Interviewer: The target is the ZU5 domain of human p53-induced death domain-containing protein 1: DLDSFPVTPQGCSVTLACGVRLQFPAGATATPITIRYRLLLPEPGLVPLGPHDALLSHVLELQPHGVAFQQDVGLWLLFTPPQARRCREVVVRTRNDNSWGDLETYLEEEAPQRLWAHCQVPHFSWFLVVSRP

The starting binder is a nanobody: ELQLVESGGGLVQAGGSLTVSCAASGFLFRQWAMGWSRQAPGKERELVAGIRPRGNTEYADTVKGRFTISRDNAKNTLYLQMNSLKPEDTAMYYCARGRGSTGIPIGEYAYWGQGTQVTVSG

Computed backbone of the complex, before any changes:
């Protein structure tokens, strides 16, 4: 099942109880649309982890797919802080046409041990946070 | 253990220049916003400059045009180049790691170094 919320061309900020925040700037959409989302359990073989990567979040699906926003949308994902000594990078990954790629990722701290991975996205897909050694 | 260590402070004549630096360790420096603040004797601490991971910068009105913040992510080092120094720039300068907000408010930086003294004479 998918939960949903509306977005209009005026934009909005949405905080979801599942550890997701979104910022739609004004003009990101040309017309009102409905955003749908769900959290997914990672399945073996479907999560694109490299050797020694660790998954730090649930997998988030955001819909609609295949619709480019007129301005990038801000996405924040709550993630489990990795042990710093074994982590060189924290990155949000996204799926595009059955392949996964990295998004430029910034880290933000809401409170001790409550960290968010922040990226800007031109369209919706699946998203997750990983650590790399 | 998060550590921020400032250096490069000293005595300089009014109109002169000075660069202070901050060595950072214990966190993923390149993925965090960083900033400088200062506190003069008997005055409240004020934010001076901030820089985001991608290099976007913000400055207090009192230093805009004279100070330049920069970062070297390969060396985990933050810099503040101070030009056209005035006696009112005399202060202890502190390096800080941000919490990810925009702007230069004091509440946006959660962790601070020990500071380096800059004294502008004349």
């Amino acid at each position: 099942d998918l939960d949903s919320f509306p977005v209009t061309p005026q934009g909005c900020s949405v905080t979801l109880a599942c550890g997701v925040r979104l910022q739609f700037p004004a003009g990101a959409t040309a017309t009102p649309i409905t955003i749908r989302y769900r959290l997914l359990l990672p399945e073996p073989g479907l999560v694109p982890l490299g050797p020694h990567d660790a998954l730090l979040s649930h997998v988030l699906e955001l819909q609609p797919h295949g619709v480019a926003f007129q301005q990038d949308v801000g996405l924040w994902l709550l993630f489990t802080p990795p042990q710093a000594r074994r982590c060189r990078e924290v990155v949000v990954r996204t799926r595009n046409d059955n392949s996964w790629g990295d998004l430029e990722t910034y880290l933000e701290e809401e409170a001790p041990q409550r960290l968010w991975a922040h990226c800007q996205v031109p369209h919706f897909s699946w998203f997750l946070v990983v650590s790399r050694p | 253990e998060l550590q921020l260590v400032e250096s490069g402070g000293g005595l300089v004549q009014a109109g002169g220049s000075l660069t202070v630096s901050c060595a950072a360790s214990g966190f993923l420096f390149r993925q965090w916003a960083m900033g400088w603040s200062r506190q003069a004797p008997g005055k409240e601490r004020e934010l001076v400059a901030g820089i985001r991971p991608r290099g976007n910068t913000e400055y207090a009105d009192t230093v805009k045009g004279r100070f330049t913040i920069s970062r070297d992510n390969a060396k985990n080092t933050l810099y503040l180049q101070m030009n056209s120094l005035k006696p009112e720039d005399t202060a202890m300068y502190y390096c800080a790691r941000g919490r990810g907000s925009t702007g230069i408010p004091i509440g946006e930086y959660a962790y601070w170094g020990q500071g380096t003294q800059v004294t502008v004479s004349g």

Where is the site?

Designer: It covers the target's strand residues R88 to V90, Y106 to E109, L115 and H118, and loop residues including P82, A84, C87 and E104. Numbering is sequential along each chain, with no antibody scheme. All structures and binding effects here are computed, not measured.

Interviewer: Trial 1 makes the binder replacements R54→E in CDR2 and R97→Y in CDR3. What happens?

Designer: The starting design, our baseline, has no reliable placement on the target, so its contacts are unknown. The variant probably underperforms in silico. It cannot be placed either, leaving no structural explanation.

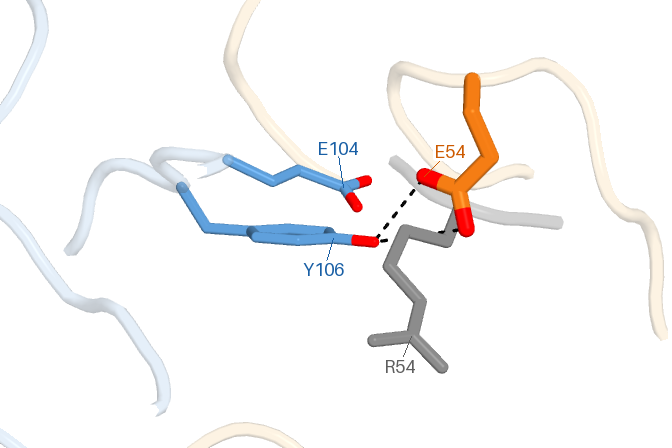
R54→E near target E104 and Y106, with the old side chain gray, the new one orange and target residues blue. Each close-up shows one of several predicted models, with close polar atoms joined by dashes; the text counts only contacts that most of the models share.

Interviewer: Trial 2 changes CDR3 with T102→R, I104→L and Y109→F.

Designer: From that same uncertain start, the modelled interface improves greatly, and this becomes the baseline. A defined pose appears, with binder R102 against target Y106, while binder L104 and F109 make no consistent contact. No single replacement can take the credit.

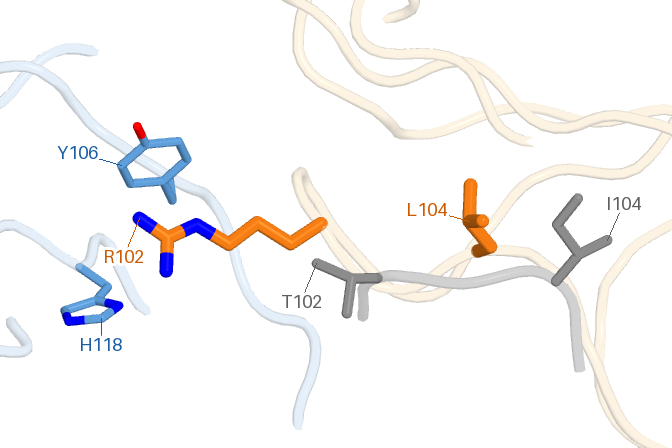
T102→R and I104→L near target Y106 and H118, with the old binder overlaid on the new pose.

Interviewer: Trial 3 is F27→Q, in CDR1.

Designer: The phenylalanine only grazes target A84. Glutamine is expected to enhance affinity and is kept. It rests on target P82 and hydrogen-bonds to the backbone of P82 and A84, while binder L28 shifts from target R88 to E89 and L107. This loop's backbone probably favors an amide, which offers hydrogen bonds that a phenyl ring cannot.

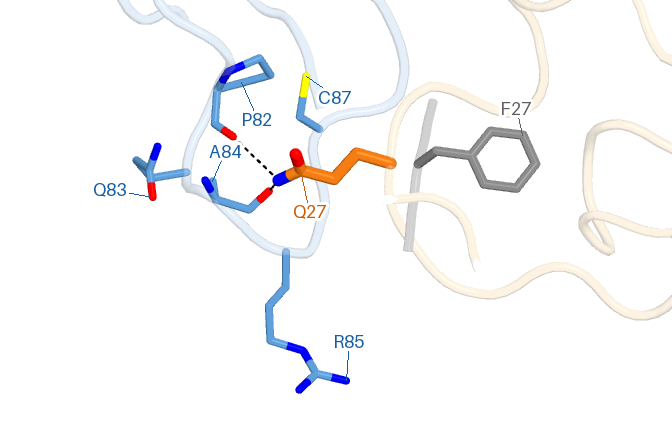
F27→Q beside target P82, A84 and C87.

Interviewer: What about trial 4, with Q27→F, F29→L and R102→E?

Designer: Binder Q27 holds that loop, F29 has no stable contact, and R102 meets target Y106 and hydrogen-bonds to H118. The variant is predicted to bind far more weakly. The loop and H118 hydrogen bonds vanish, and binder L28 loses target P82, V90 and L107. Disturbing CDR1 may account for much of this.

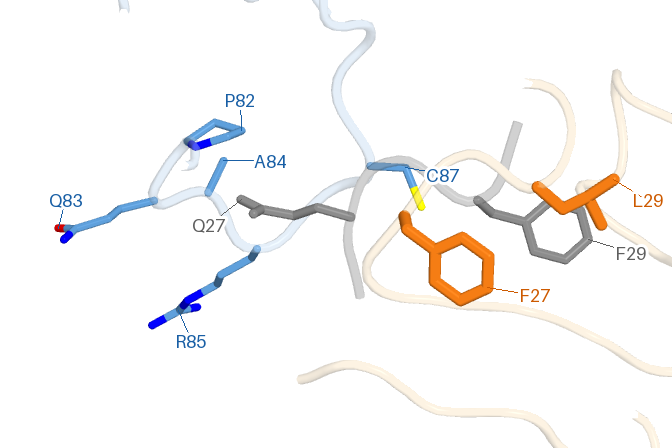
Q27→F and F29→L beside target P82, A84 and C87.

Interviewer: Trial 5 combines R30→T, R99→Y and R102→K.

Designer: These arginines respectively touch target R88, pair with the backbone of E109, and reach Y106 and H118. The modelled interface deteriorates sharply. No dependable pose remains, so the cause cannot be traced.

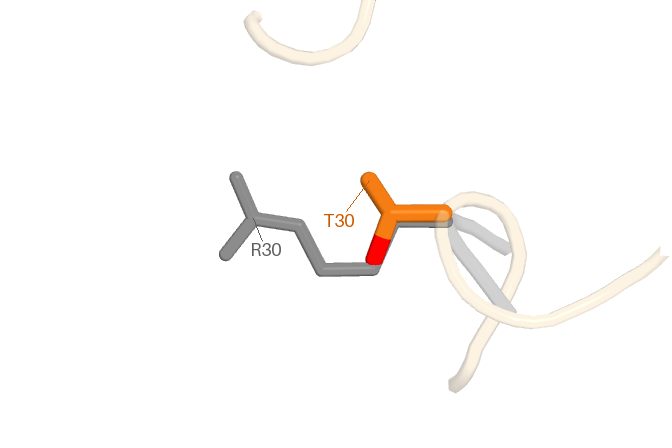
R30→T, with the old binder overlaid on the new pose and no target residue near enough to draw.

Interviewer: And trial 6, with Q27→F, R102→T and F109→M?

Designer: Binder Q27 bonds to the target loop and R102 to target H118, while binder F109 has no regular partner. The set is predicted to be strongly deleterious. The pose becomes uncertain, perhaps because both contacting residues revert together.

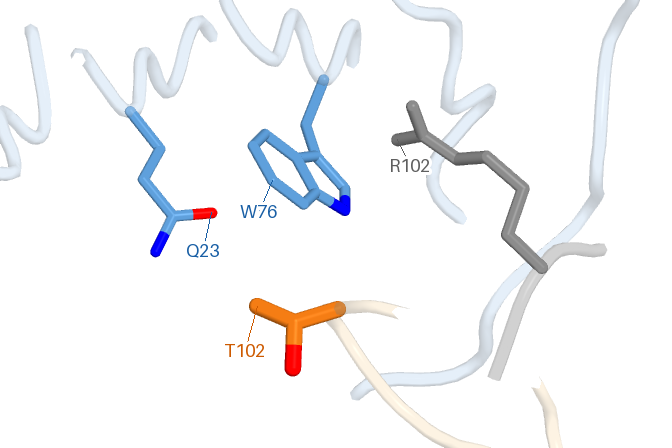
R102→T near target Q23 and W76, with the old binder overlaid on the new pose.

Interviewer: Trial 7 pairs R54→G with R102→L.

Designer: Binder R54 forms a salt bridge with target E104, and R102 contacts target Y106 and H118. The pair is expected to reduce affinity greatly. Glycine hardly reaches the target, leucine lies against target W76 and H118, and binder Q27 leaves its usual loop partners. Losing the salt bridge may let the binder shift.

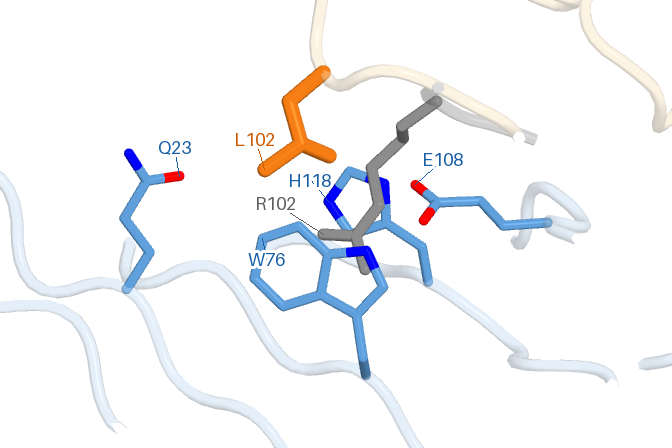
R102→L near target W76 and H118, with the old binder overlaid on the new pose.

Interviewer: Trial 8 pairs R30→Q with R54→K.

Designer: Binder R30 sits against the similarly charged target R88, and R54 bridges to target E104. The variant is predicted to bind more tightly and becomes the baseline. Glutamine keeps the packing, lysine keeps the bridge, and binder R99 gains a salt bridge with target E109. Relief of charge repulsion is plausible, though neither replacement is tested alone.

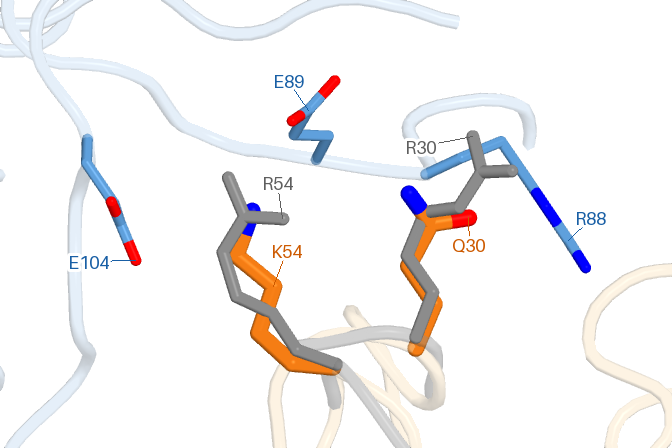
R30→Q and R54→K with target R88, E89 and E104.

Interviewer: What do Q27→H and L28→K do in trial 9?

Designer: Next to the loop-binding Q27, binder L28 nestles among target P82, E89, V90 and L107. The variant underperforms badly in silico. Histidine just brushes target C87, and lysine lies along C87, R88 and E89. A charge probably suits the leucine's largely nonpolar niche poorly, and the loop hydrogen bonds are gone too.

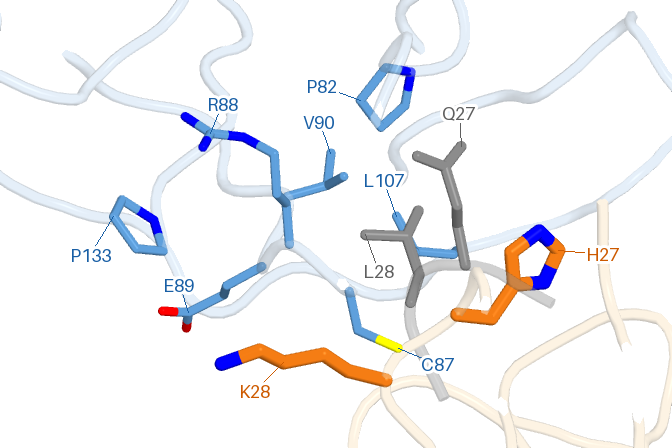
Q27→H and L28→K among target P82, C87, R88, E89, V90 and L107.

Interviewer: Trial 10 brings Q30→Y, K54→H and Y111→N.

Designer: The old residues respectively touch target R88, bridge to E104 and hydrogen-bond to E109. Predicted binding is much weaker. Tyrosine moves to target E89, and histidine hydrogen-bonds to E104 without a salt bridge. Target E109 loses both binder Y111 and its bridge to binder R99, so poorer pairing with these acids is a likely cause.

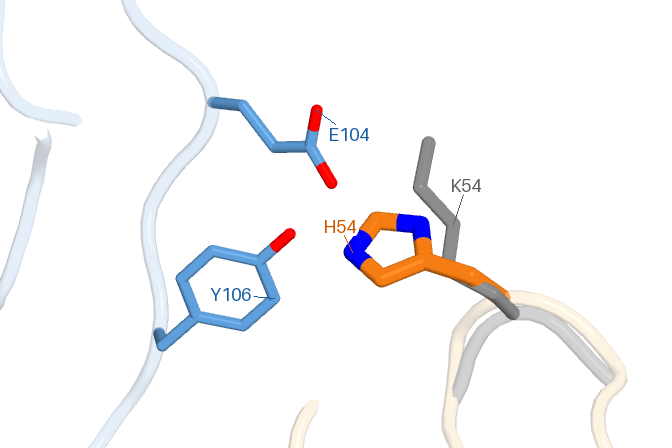
K54→H beside target E104 and Y106.

Interviewer: Trial 11 tries Q27→F with S101→G.

Designer: Binder Q27 grips the loop, while S101 rests on target Y106 and bonds to the backbone of L107. The modelled interface deteriorates markedly. Glycine keeps only the bond between backbones, and phenylalanine scarcely reaches target A84. Either loss could contribute.

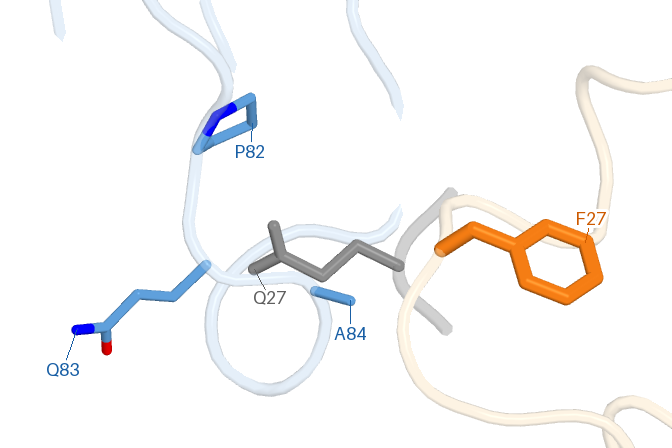
Q27→F beside target P82, Q83 and A84.

Interviewer: How about L28→Y, Q31→Y and W32→D in trial 12?

Designer: All three old residues touch target L107. Binder Q31 also bonds to the backbone of target V90, and W32 covers target E109 and L115. The combination is predicted to be highly deleterious. No trustworthy pose survives, possibly because added bulk and charge spoil the fit against a nonpolar patch.

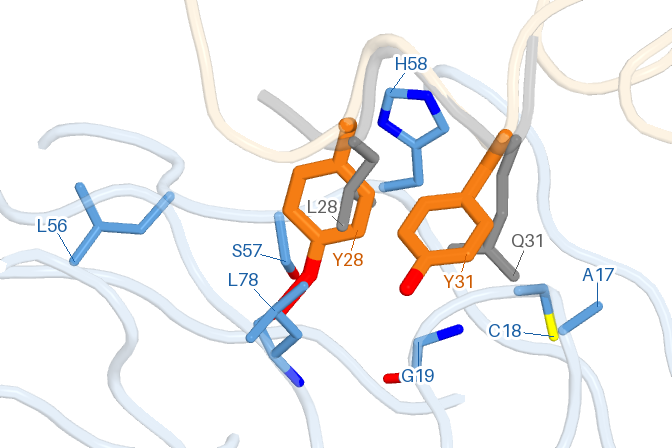
L28→Y and Q31→Y near target C18, L56, H58 and L78, with the old binder overlaid on the new pose.

Interviewer: Trial 13 is Q27→F alone.

Designer: The glutamine bonds to the backbone of target P82 and A84. Replacing it is expected to reduce affinity greatly. Those bonds disappear, and binder L28 slides from target P82, E89 and L107 toward C87 and R88. Glutamine thus seems to position its neighbor as well, and its loss could by itself explain the earlier outcomes involving Q27→F.

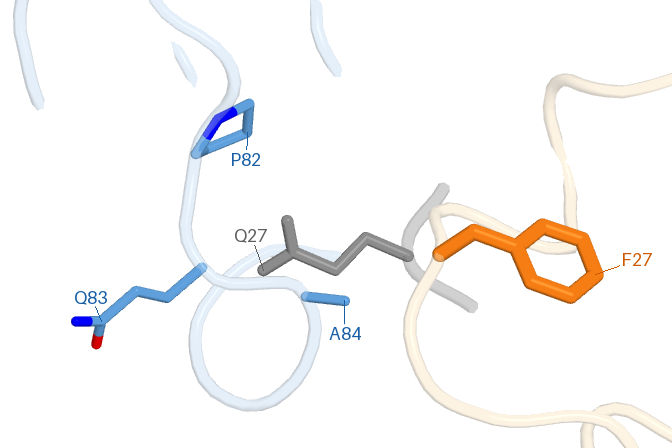
Q27→F with target P82, Q83 and A84.

Interviewer: Trial 14 makes Q30→R and I106→L.

Designer: Binder Q30 leans on target R88, and binder I106 has no lasting contact. The variant underperforms in silico. Arginine gains a salt bridge with target E89 but sits near the positive R88, while target E109 loses binder Y111 and its bridge to binder R99. These costs apparently outweigh the gain.

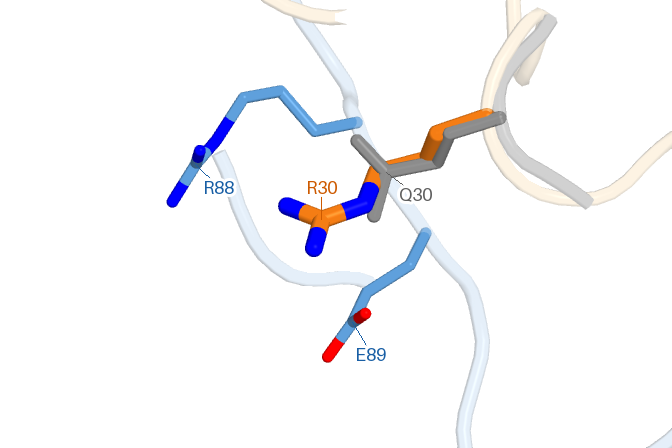
Q30→R beside target R88 and E89.

Interviewer: And Q30→D with W32→R, in trial 15?

Designer: The glutamine touches target R88, and the tryptophan spans L107, E109 and L115. The variant is predicted to bind more weakly. Aspartate does bridge to target R88, and arginine to E109, but the L115 contact and binder R99's bridge are lost. New charge pairs probably fail to replace broad aromatic packing.

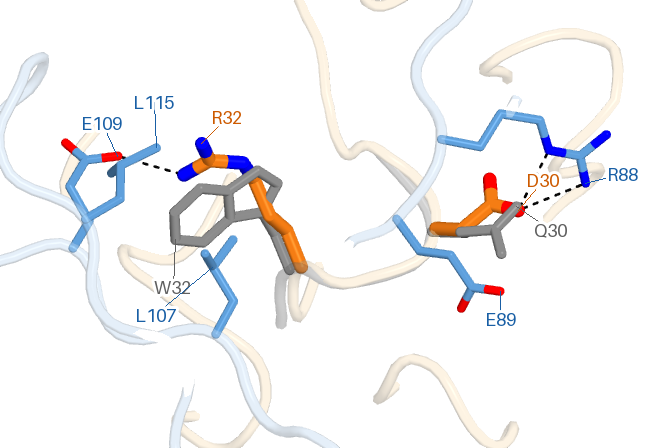
Q30→D and W32→R with target R88, L107, E109 and L115.

Interviewer: Trial 16 combines W32→I and S101→Y.

Designer: Binder W32 covers that same patch, and S101 lies along target Y106 and L107. The modelled interface deteriorates severely. Isoleucine reaches only target L107, and tyrosine keeps the backbone pairing but lacks serine's additional hydrogen bond. Reduced coverage and crowding beside the strand may both matter.

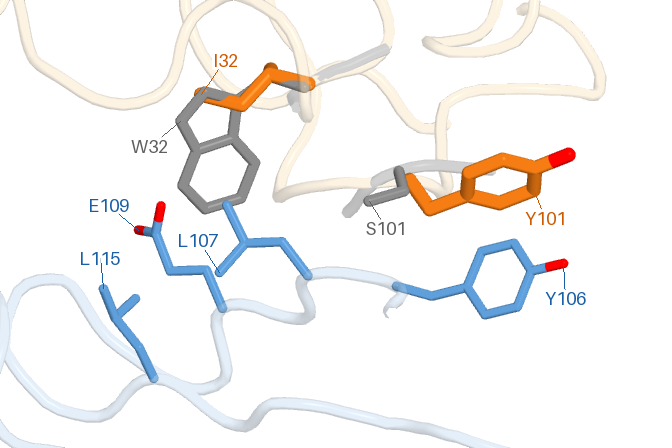
W32→I and S101→Y with target Y106, L107, E109 and L115.

Interviewer: Trial 17 has L28→D, K54→N and S101→I.

Designer: The old residues respectively fill the niche by target V90, bridge to E104 and bond to L107. Affinity is expected to fall steeply. The binder can no longer be placed with confidence. Putting a carboxylate in a nonpolar niche is one possible cause.

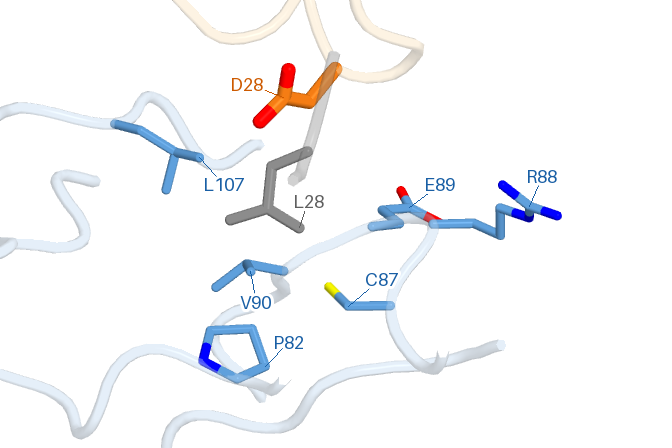
L28→D among target P82, E89, V90 and L107.

Interviewer: What of Q27→V and G100→Y in trial 18?

Designer: Binder Q27 bonds to the loop, whereas G100 only skims target L107 and E108. The pair is predicted to be deleterious. Tyrosine adds packing against target E108, but this seemingly cannot offset the hydrogen bonds that valine's side chain is unable to make.

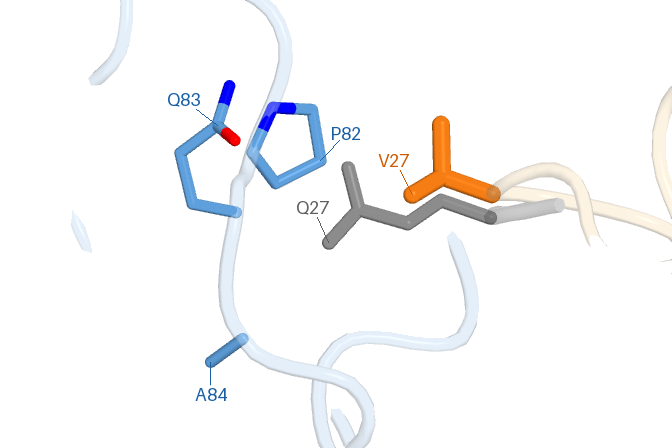
Q27→V beside target P82, Q83 and A84.

Interviewer: Trial 19 is R102→N.

Designer: In this baseline, the arginine simply rests on target Y106. The replacement is predicted to be neutral, and the baseline stays. Asparagine makes little contact with that tyrosine, while binder K54 now packs against it. Arginine therefore looks dispensable here, which cautions against blaming the earlier combined losses on it.

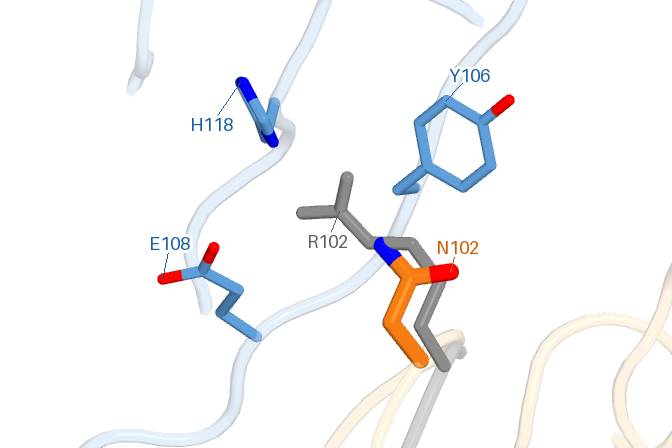
R102→N near target Y106, E108 and H118.

Interviewer: Which design is best overall?

Designer: The one from trial 8, carrying F27→Q, R30→Q, R54→K, T102→R, I104→L and Y109→F. It far outperforms the start in silico and has a confidently modelled interface.

Its sequence is: ELQLVESGGGLVQAGGSLTVSCAASGQLFQQWAMGWSRQAPGKERELVAGIRPKGNTEYADTVKGRFTISRDNAKNTLYLQMNSLKPEDTAMYYCARGRGSRGLPIGEFAYWGQGTQVTVSG

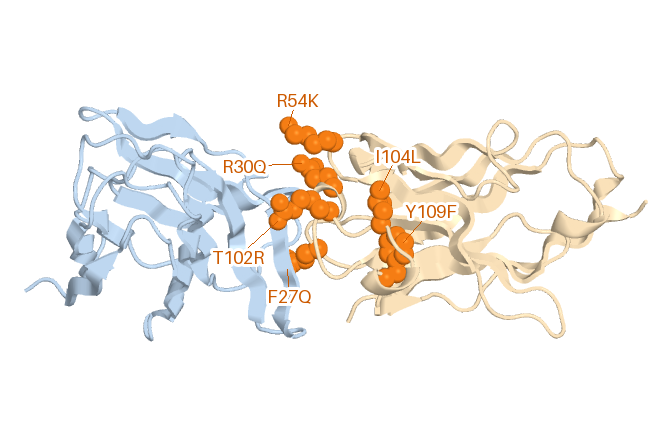
The final complex, with the target pale blue, the binder pale orange and side chains that differ from the start as orange spheres.

Interviewer: So what does this target want from a binder?

Designer: The predictions most clearly favor glutamine at binder position 27, bonding to the backbone of target P82 and A84. Other preferences rest on combined replacements. Binder L28, Q31 and W32 cover the patch around target V90 and L107 with an aliphatic chain, an amide and a broad aromatic ring. A small polar S101 on the binder fits along the target strand.

The target's acids favor complementary partners: binder K54 for target E104, and binder R97, R99 and Y111 for target E109. Neutral glutamine suits binder position 30, beside target R88, while binder position 102 accepts arginine or asparagine.

The predictions disfavor nonpolar residues at binder position 27, charge at 28, arginine at 30, losing the tryptophan at 32, bulk at 101, and new salt bridges that come at the expense of existing packing.